# Side-chain swaps in an antibody Fv against ALBA3

The target was the endonuclease ALBA3 from the malaria parasite Plasmodium falciparum. Its site combined a helix bearing hydrophobic and basic side chains with a neighbouring strand and polar loops.

Target sequence: MASTEEVSQERSENSIQVSMTKKPTFYARIGKRMFTGNEEKNPFDEVIITGLGNATKIAIGAASIMEKEDIGQIVKVQTAYFSSDRINRRIPKITIVLKKHPDFVAN

Starting Fv: VH: EVQLVESGAEVKKPGSSVKVSCKASGYRFSLHIIHWVRQAPGQGLEWMGGILSILDETYYAQKFQGRVTITADESTSTAYMELSSLRSEDTAVYYCARFDLSTDTGLDVWGQGTTVTVSS VL: QSALTQPASVSGSLGQSVTISCTGTSSDVGRYDVKSWYQQHPGKAPNLMIYETNRASGVSNRFSGSKSGNTASLTISGLQAEDEADYYCSSNANSDIVVFGGGTKLTVL

In silico complex, binder last:
Amino acid sequence: MASTEEVSQERSENSIQVSMTKKPTFYARIGKRMFTGNEEKNPFDEVIITGLGNATKIAIGAASIMEKEDIGQIVKVQTAYFSSDRINRRIPKITIVLKKHPDFVAN
Amino acid sequence: EVQLVESGAEVKKPGSSVKVSCKASGYRFSLHIIHWVRQAPGQGLEWMGGILSILDETYYAQKFQGRVTITADESTSTAYMELSSLRSEDTAVYYCARFDLSTDTGLDVWGQGTTVTVSS
Amino acid sequence: QSALTQPASVSGSLGQSVTISCTGTSSDVGRYDVKSWYQQHPGKAPNLMIYETNRASGVSNRFSGSKSGNTASLTISGLQAEDEADYYCSSNANSDIVVFGGGTKLTVL
């Protein structure tokens, strides 16, 4: 059972919760920037991508693009379901953890 | 706890520029788009542009292309909108509003508005 | 000219329901698909009421949103005096471009 602490970690600075409004390539670009960093923020060593419900496919697509382009390597995939008292439904959630690819080139 | 606080009202002469600030607190600035929306007296809402600092991207409405400059300072969590070559038609309330990229819920937090009056 | 069309005004009596429509201009692109509704009282900043068809946090269940094709609808049931305000629909095409409808003034009779 996922704890409250695991949910809190998914809202960290290196976490990307995706939605259906953007394409997987958009979120892959954000993930790449998290591995690159900038003048104001150090690069992250890991990126976490999450998706709820229909957005699970967007999360999978973004992570797949990041692997295909040698940006990151998927090191963990976790699936879970939420239960909601109001909706009386189980909502699927995917959590994908990527490490920076050994051949990652920031440009 | 999430807030956007804008700079104070301004009175400007035609031909000058104005720079409005929008200081964010209570959330992760770099993962949100800060949009600028103005409203002339008695008129509707008019989008001007926005900024997403994590991707170093700015977006501008065609109407304002060339006159508006939107910037951000991540270290102070502040966005700025500068409108140049002011005309009387630019008299309006200027709002900043955030779009939470993670939730995609529309413009869920708004600044209080900055009144800019352009008159001779 | 806005790509999102709203009626200029609507009215309803206390306790009744009203519906405000908002229609996008193109069916072959999702660019102007209505995503959200905002309420604005005079002298105040807009307030997010509905995103997609879900109520924003703290919004009364008297407010509901629906969509059919390029048309979104905001329905307010059990009208109260404080519902008298301007209402704007909005499209977040690609989350990085925002389009507002022209606004609808709701008068509560």
């Amino acid at each position: 059972m996922a704890s409250t602490e695991e949910v809190s970690q998914e809202r960290s600075e290196n976490s990307i919760q995706v939605s259906m409004t953007k394409k997987p390539t958009f979120y892959a670009r954000i993930g790449k920037r998290m591995f690159t960093g900038n003048e104001e923020k150090n690069p992250f060593d890991e990126v976490i991508i999450t998706g709820l419900g229909n957005a699970t496919k967007i999360a999978i697509g973004a992570a797949s693009i990041m692997e295909k382009e040698d940006i990151g390597q998927i090191v963990k995939v976790q699936t879970a379901y939420f239960s909601s008292d109001r909706i009386n439904r189980r909502i699927p959630k995917i959590t994908i953890v990527l490490k920076k690819h050994p051949d990652f080139v920031a440009n | 706890e999430v807030q956007l606080v804008e700079s104070g009202a301004e009175v400007k002469k035609p031909g000058s520029s104005v720079k409005v600030s929008c200081k964010a607190s209570g959330y992760r600035f770099s993962l949100h788009i800060i949009h600028w929306v103005r409203q002339a007296p008695g008129q509707g809402l008019e989008w001007m542009g926005g900024i997403l600092s994590i991707l170093d991207e700015t977006y501008y409405a065609q109407k304002f292309q060339g006159r508006v400059t939107i910037t951000a300072d991540e270290s102070t969590s502040t966005a700025y909108m500068e409108l140049s070559s002011l005309r009387s038609e630019d008299t309006a309330v200027y709002y900043c509003a955030r779009f939470d990229l993670s939730t995609d819920t529309g413009l869920d937090v708004w600044g209080q508005g900055t009144t800019v009056t352009v008159s001779s | 000219q806005s790509a999102l069309t709203q009626p200029a005004s609507v009215s309803g009596s206390l306790g009744q329901s009203v519906t405000i429509s908002c229609t996008g201009t193109s069916s072959d692109v999702g660019r102007y698909d209505v995503k959200s509704w905002y309420q604005q009282h005079p002298g105040k900043a807009p307030n997010l009421m509905i995103y997609e068809t879900n109520r924003a946090s703290g919004v009364s269940n008297r407010f509901s949103g629906s969509k059919s094709g390029n048309t979104a609808s905001l329905t307010i049931s059990g009208l109260q005096a404080e519902d008298e305000a301007d209402y704007y629909c909005s499209s977040n095409a690609n989350s990085d471009i925002v389009v507002f409808g022209g606004g609808t003034k709701l008068t509560v009779l």

All structures and binding effects described here were predicted by computation, not measured. Numbering runs sequentially along each chain.

At the start, heavy Leu31, Leu52, Ile54, Leu55 and Leu101 covered a hydrophobic patch formed by target Phe26, Ile30 and Met34. Heavy Asp56 and Glu57 formed salt bridges with target Arg33 and Arg29, respectively.

## Light Ser95→Leu

Light Ser95, in CDR-L3, had no consistent target contact. With leucine, predicted affinity fell below that of the starting design. Leucine reached target Thr21, but the Fv moved and heavy Asp56 lost its salt bridge to target Arg33, perhaps outweighing the added contact.

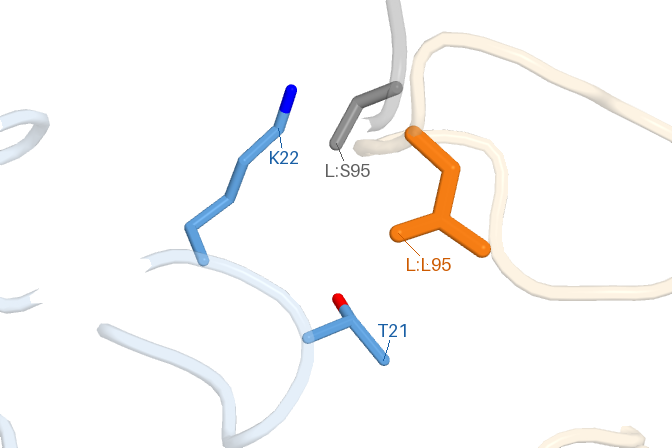
Light Ser95→Leu beside target Thr21 and Lys22, with the old side chain gray, the new one orange and target residues blue. The close-ups each come from a single predicted structure, whose polar contacts are dashed; the text follows the consensus of the predictions, so the two can differ.

## Light Asn94→Asp

Neighbouring light Asn94 also lacked a stable partner. Aspartate left predicted affinity about level, so the starting design remained the current lead. A salt bridge formed with target Lys22, but such pairs may only repay the cost of shedding water.

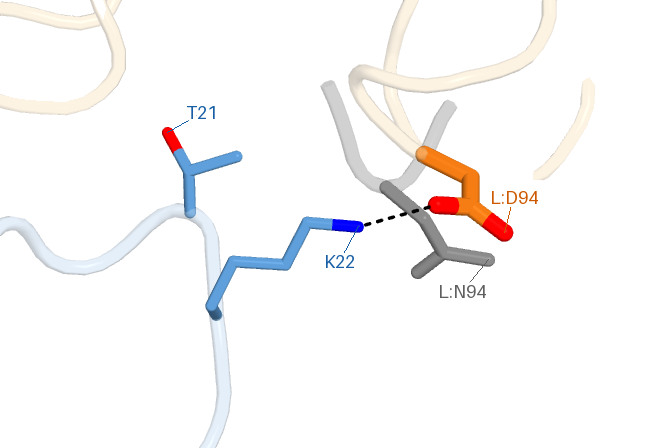
Light Asn94→Asp with target Thr21 and Lys22.

## Heavy Ser102→Phe

Heavy Ser102, in CDR-H3, rested against target Gln17. The phenylalanine design was predicted to bind far worse. The complex could not be modelled reliably, so crowding by the ring is only a possible explanation.

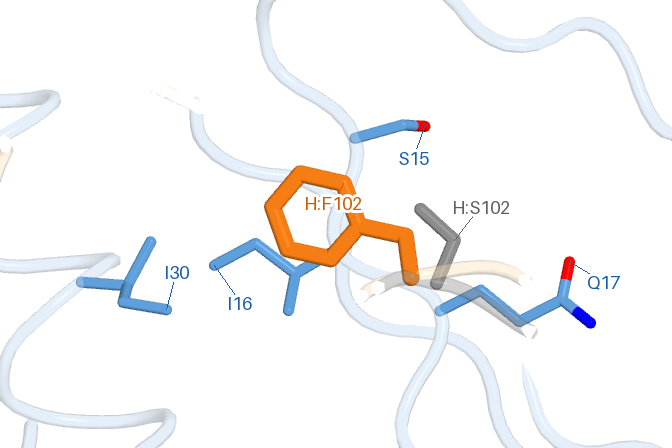
Heavy Ser102→Phe with target Ser15, Ile16, Gln17 and Ile30.

## Heavy Leu101→Trp

Heavy Leu101, also in CDR-H3, lay against target Phe26. The calculation disfavored tryptophan. Its ring spread over target Ile16, Phe26, Tyr27 and Ile30, while heavy Asp104 lost its hydrogen bond to target Thr21. The broader contact may have come at the expense of the loop's fit.

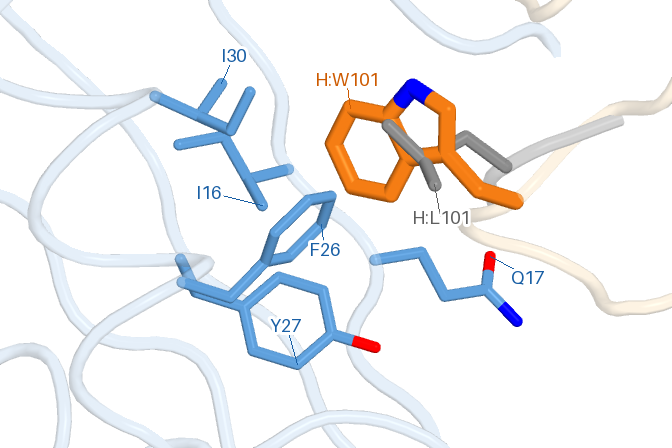
Heavy Leu101→Trp among target Ile16, Phe26, Tyr27 and Ile30.

## Light Lys35→Gly

Light Lys35, in CDR-L1, only grazed target Thr21. Predicted affinity rose with glycine, and this design became the current lead. Glycine made no lasting contact, but the Fv resettled, and heavy Leu101 and Thr103 gained backbone hydrogen bonds to target Gln17. Heavy Asp73 and Glu74 no longer sat near the like charge of target Glu40, although heavy Asp104 lost its bond to target Thr21. Removing the lysine probably let CDR-H3 settle against the target strand.

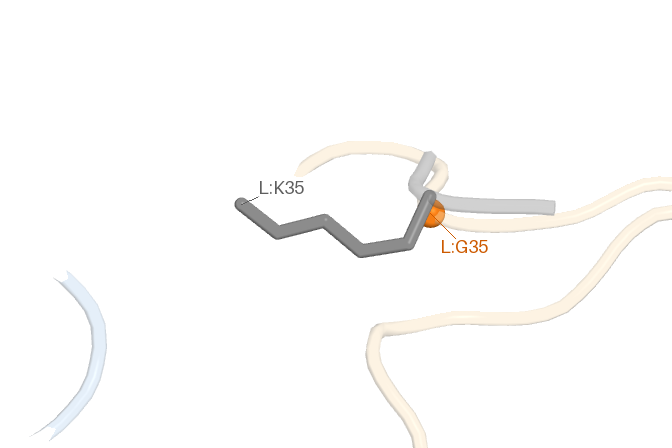
Light Lys35→Gly, with the old binder superimposed on the new pose.

## Heavy Leu55→Ile

Heavy Leu55, in CDR-H2, contacted target Phe26, Arg29 and Ile30. Isoleucine was predicted to bind about as well and was not adopted. It touched the same residues, suggesting that this part of the helix accepted either shape.

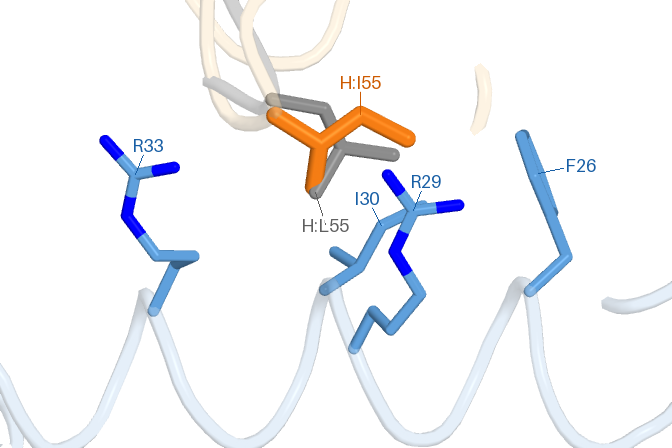
Heavy Leu55→Ile with target Phe26, Arg29, Ile30 and Arg33.

## Heavy Asp104→Ser

In the current lead, heavy Asp104 of CDR-H3 leaned on target Gln17. The calculation favored serine, and the swap was carried forward. Serine kept that contact and hydrogen-bonded to the backbone of target Gln17, while light Asn94 gained a backbone hydrogen bond to target Thr21. A small hydroxyl probably suited the strand better than a carboxylate, which is costly to bury.

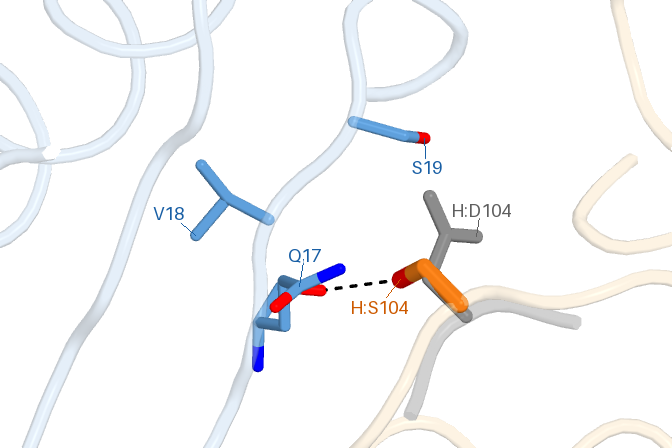
Heavy Asp104→Ser beside target Gln17, Val18 and Ser19.

## Light Ser95→Gly

Light Ser95 now brushed target Lys22. Glycine was predicted to bind worse than the current lead. The marginal contact persisted, but light Asn92 and Asn94 lost contacts with target Thr21. Since leucine was also disfavored, serine may have supported a loop shape that either bulk or flexibility disturbed.

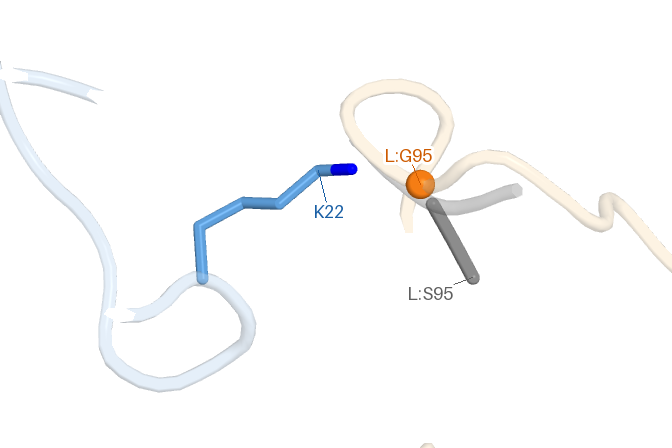
Light Ser95→Gly near target Lys22.

## Heavy Leu31→Phe

Heavy Leu31, in CDR-H1, touched target Glu13 and Met34. Predicted affinity fell sharply with phenylalanine. The ring met target Met34 and Phe44, but heavy Ile54 lost contact with target Ile30, and heavy Glu74 approached the like-charged target Glu39. The larger side chain may have unsettled the heavy chain's fit on the helix.

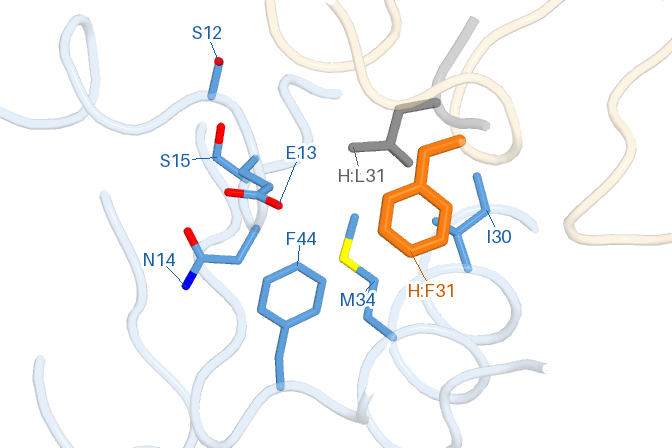
Heavy Leu31→Phe with target Glu13, Ile30, Met34 and Phe44.

## Light Arg55→Ala

Light Arg55, in CDR-L2, formed a salt bridge with target Asp85 and lay against target Arg86. Predicted affinity hardly changed with alanine, and arginine stayed. The contact with target Arg86 survived without the bridge, suggesting that this charge pair contributed little overall.

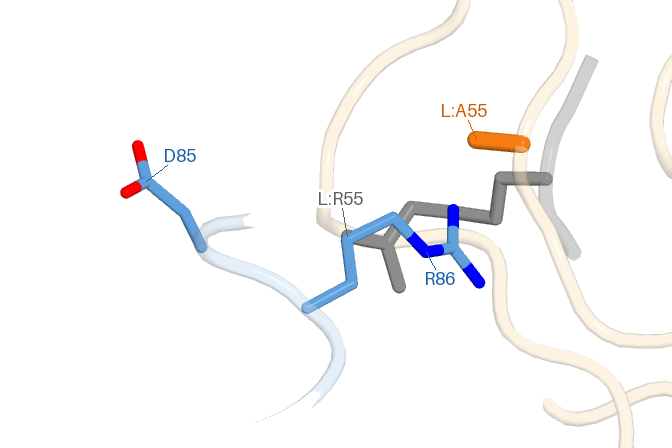
Light Arg55→Ala with target Asp85 and Arg86.

## Heavy Thr103→Asp

Heavy Thr103, in CDR-H3, hydrogen-bonded through its backbone to target Gln17. The calculation had no clear preference for aspartate, so the current lead stood. Aspartate kept the bond, touched target Gln9 and formed a salt bridge with target Arg11. That amino-terminal stretch may be too mobile to reward added contacts.

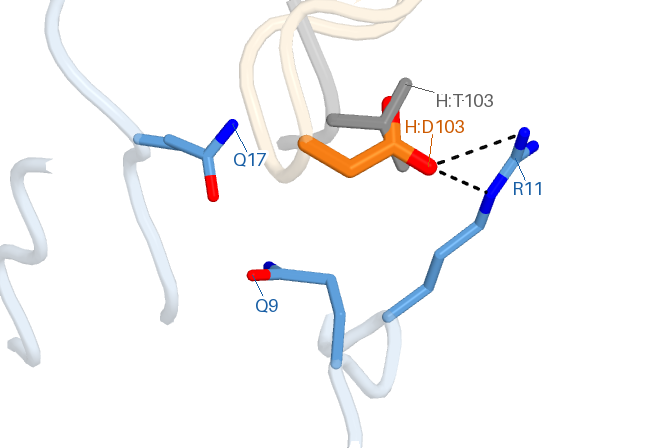
Heavy Thr103→Asp with target Gln9, Arg11 and Gln17.

## Heavy Ser102→Leu

Heavy Ser102 now skimmed target Ser12, Ser15, Ile16 and Gln17. On swapping in leucine, predicted affinity fell. Leucine made fuller contact with target Ser12 and Ser15, while heavy Ser75 parted from target Glu40. Together with the phenylalanine result, this suggested limited room for bulk.

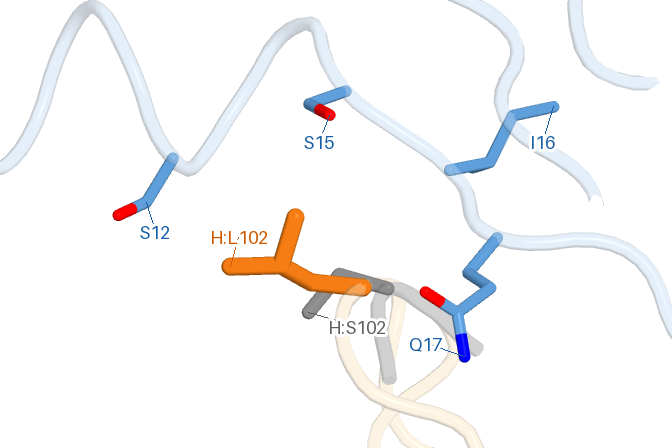
Heavy Ser102→Leu with target Ser12, Ser15, Ile16 and Gln17.

## Heavy Leu101→Val

The main chain of heavy Leu101 was hydrogen-bonded to that of target Gln17. Valine was disfavored by the calculation. The bond remained, so the contacts offered no clear explanation, though the shorter, β-branched side chain may have fitted less well.

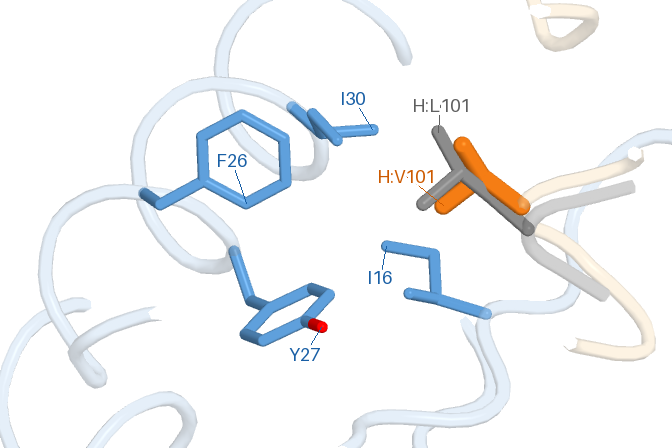
Heavy Leu101→Val among target Ile16, Phe26, Tyr27 and Ile30.

## Light Asn94→Val

Light Asn94 now hydrogen-bonded to target Ser19 and Tyr27, bonded through its backbone to target Thr21, and touched target Lys22. The valine design was predicted to bind better and became the current lead. Valine traded those bonds for close contact with target Thr21, Lys22 and Phe26, and light Asp96 lost its salt bridge to target Lys22. Covering the edge of the hydrophobic patch probably offered more than polar bonding, consistent with aspartate's earlier lack of effect.

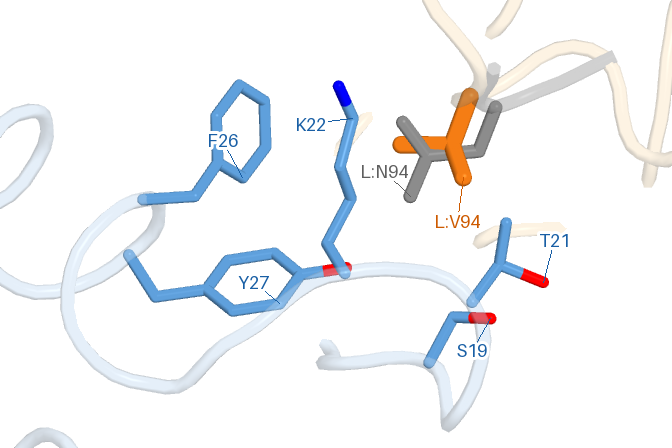
Light Asn94→Val with target Ser19, Thr21, Lys22, Phe26 and Tyr27.

## Heavy Leu101→Ile

Heavy Leu101 now touched target Ile30 besides pairing with the backbone of target Gln17. Predicted affinity fell with isoleucine. Both interactions persisted, leaving the loss unexplained by its contacts. With tryptophan and valine also disfavored, leucine's particular shape seemed to matter more than hydrophobicity alone.

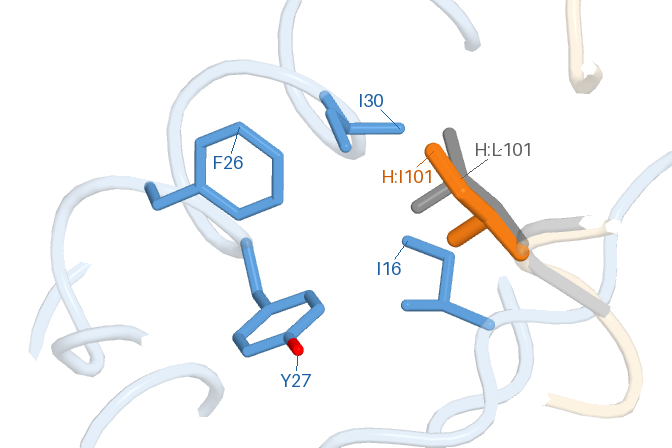
Heavy Leu101→Ile among target Ile16, Phe26, Tyr27 and Ile30.

## Light Arg31→Gly

Light Arg31, in CDR-L1, had no regular partner on the target. Glycine left predicted affinity essentially unchanged and was not kept. It also made no sustained contact, and although light Asp96 regained its salt bridge to target Lys22, the position appeared peripheral.

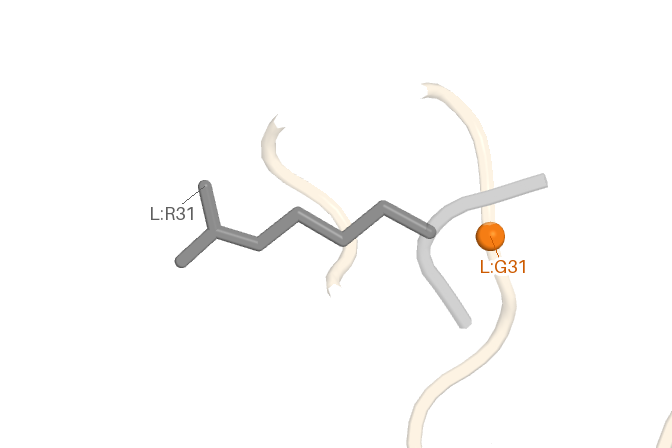
Close-up of light Arg31→Gly.

## Light Lys35→Gly/heavy Asp104→Ser/light Asn94→Val

The best design overall carried these three swaps and was predicted to bind far better than the starting Fv, with a confidently modelled interface.

Final Fv: VH: EVQLVESGAEVKKPGSSVKVSCKASGYRFSLHIIHWVRQAPGQGLEWMGGILSILDETYYAQKFQGRVTITADESTSTAYMELSSLRSEDTAVYYCARFDLSTSTGLDVWGQGTTVTVSS VL: QSALTQPASVSGSLGQSVTISCTGTSSDVGRYDVGSWYQQHPGKAPNLMIYETNRASGVSNRFSGSKSGNTASLTISGLQAEDEADYYCSSNAVSDIVVFGGGTKLTVL

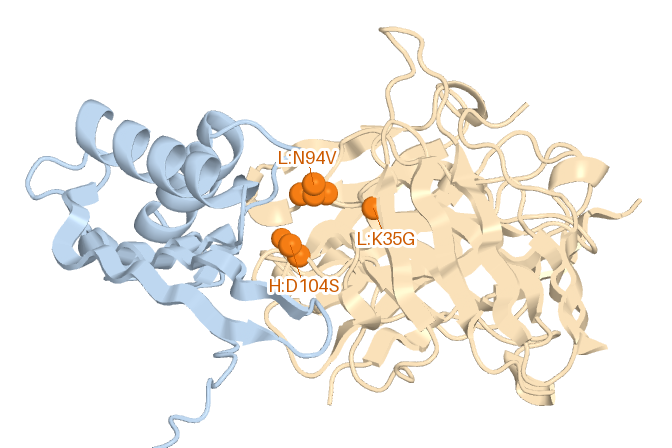
The whole final complex, with the target pale blue, the binder pale orange and the changed side chains as orange spheres.

## What ALBA3 wants from a binder

The predictions favored aliphatic cover over target Phe26, Ile30 and Met34, supplied by heavy Leu31, Leu52, Ile54, Leu55 and Leu101 and extended by light Val94. Heavy position 55 tolerated isoleucine, whereas heavy 101 preferred leucine to every alternative tried. Heavy Asp56 and Glu57 paired with target Arg33 and Arg29, though neither was tested by a swap.

At the strand, the favored designs set the CDR-H3 backbone against target Gln17, with small serines at heavy 102 and 104 and glycine at light 35 apparently making room.

The calculation argued against aromatic bulk at heavy 31, 101 and 102, and against leucine or glycine at light 95. Adding salt bridges at the rim brought no clear predicted gain.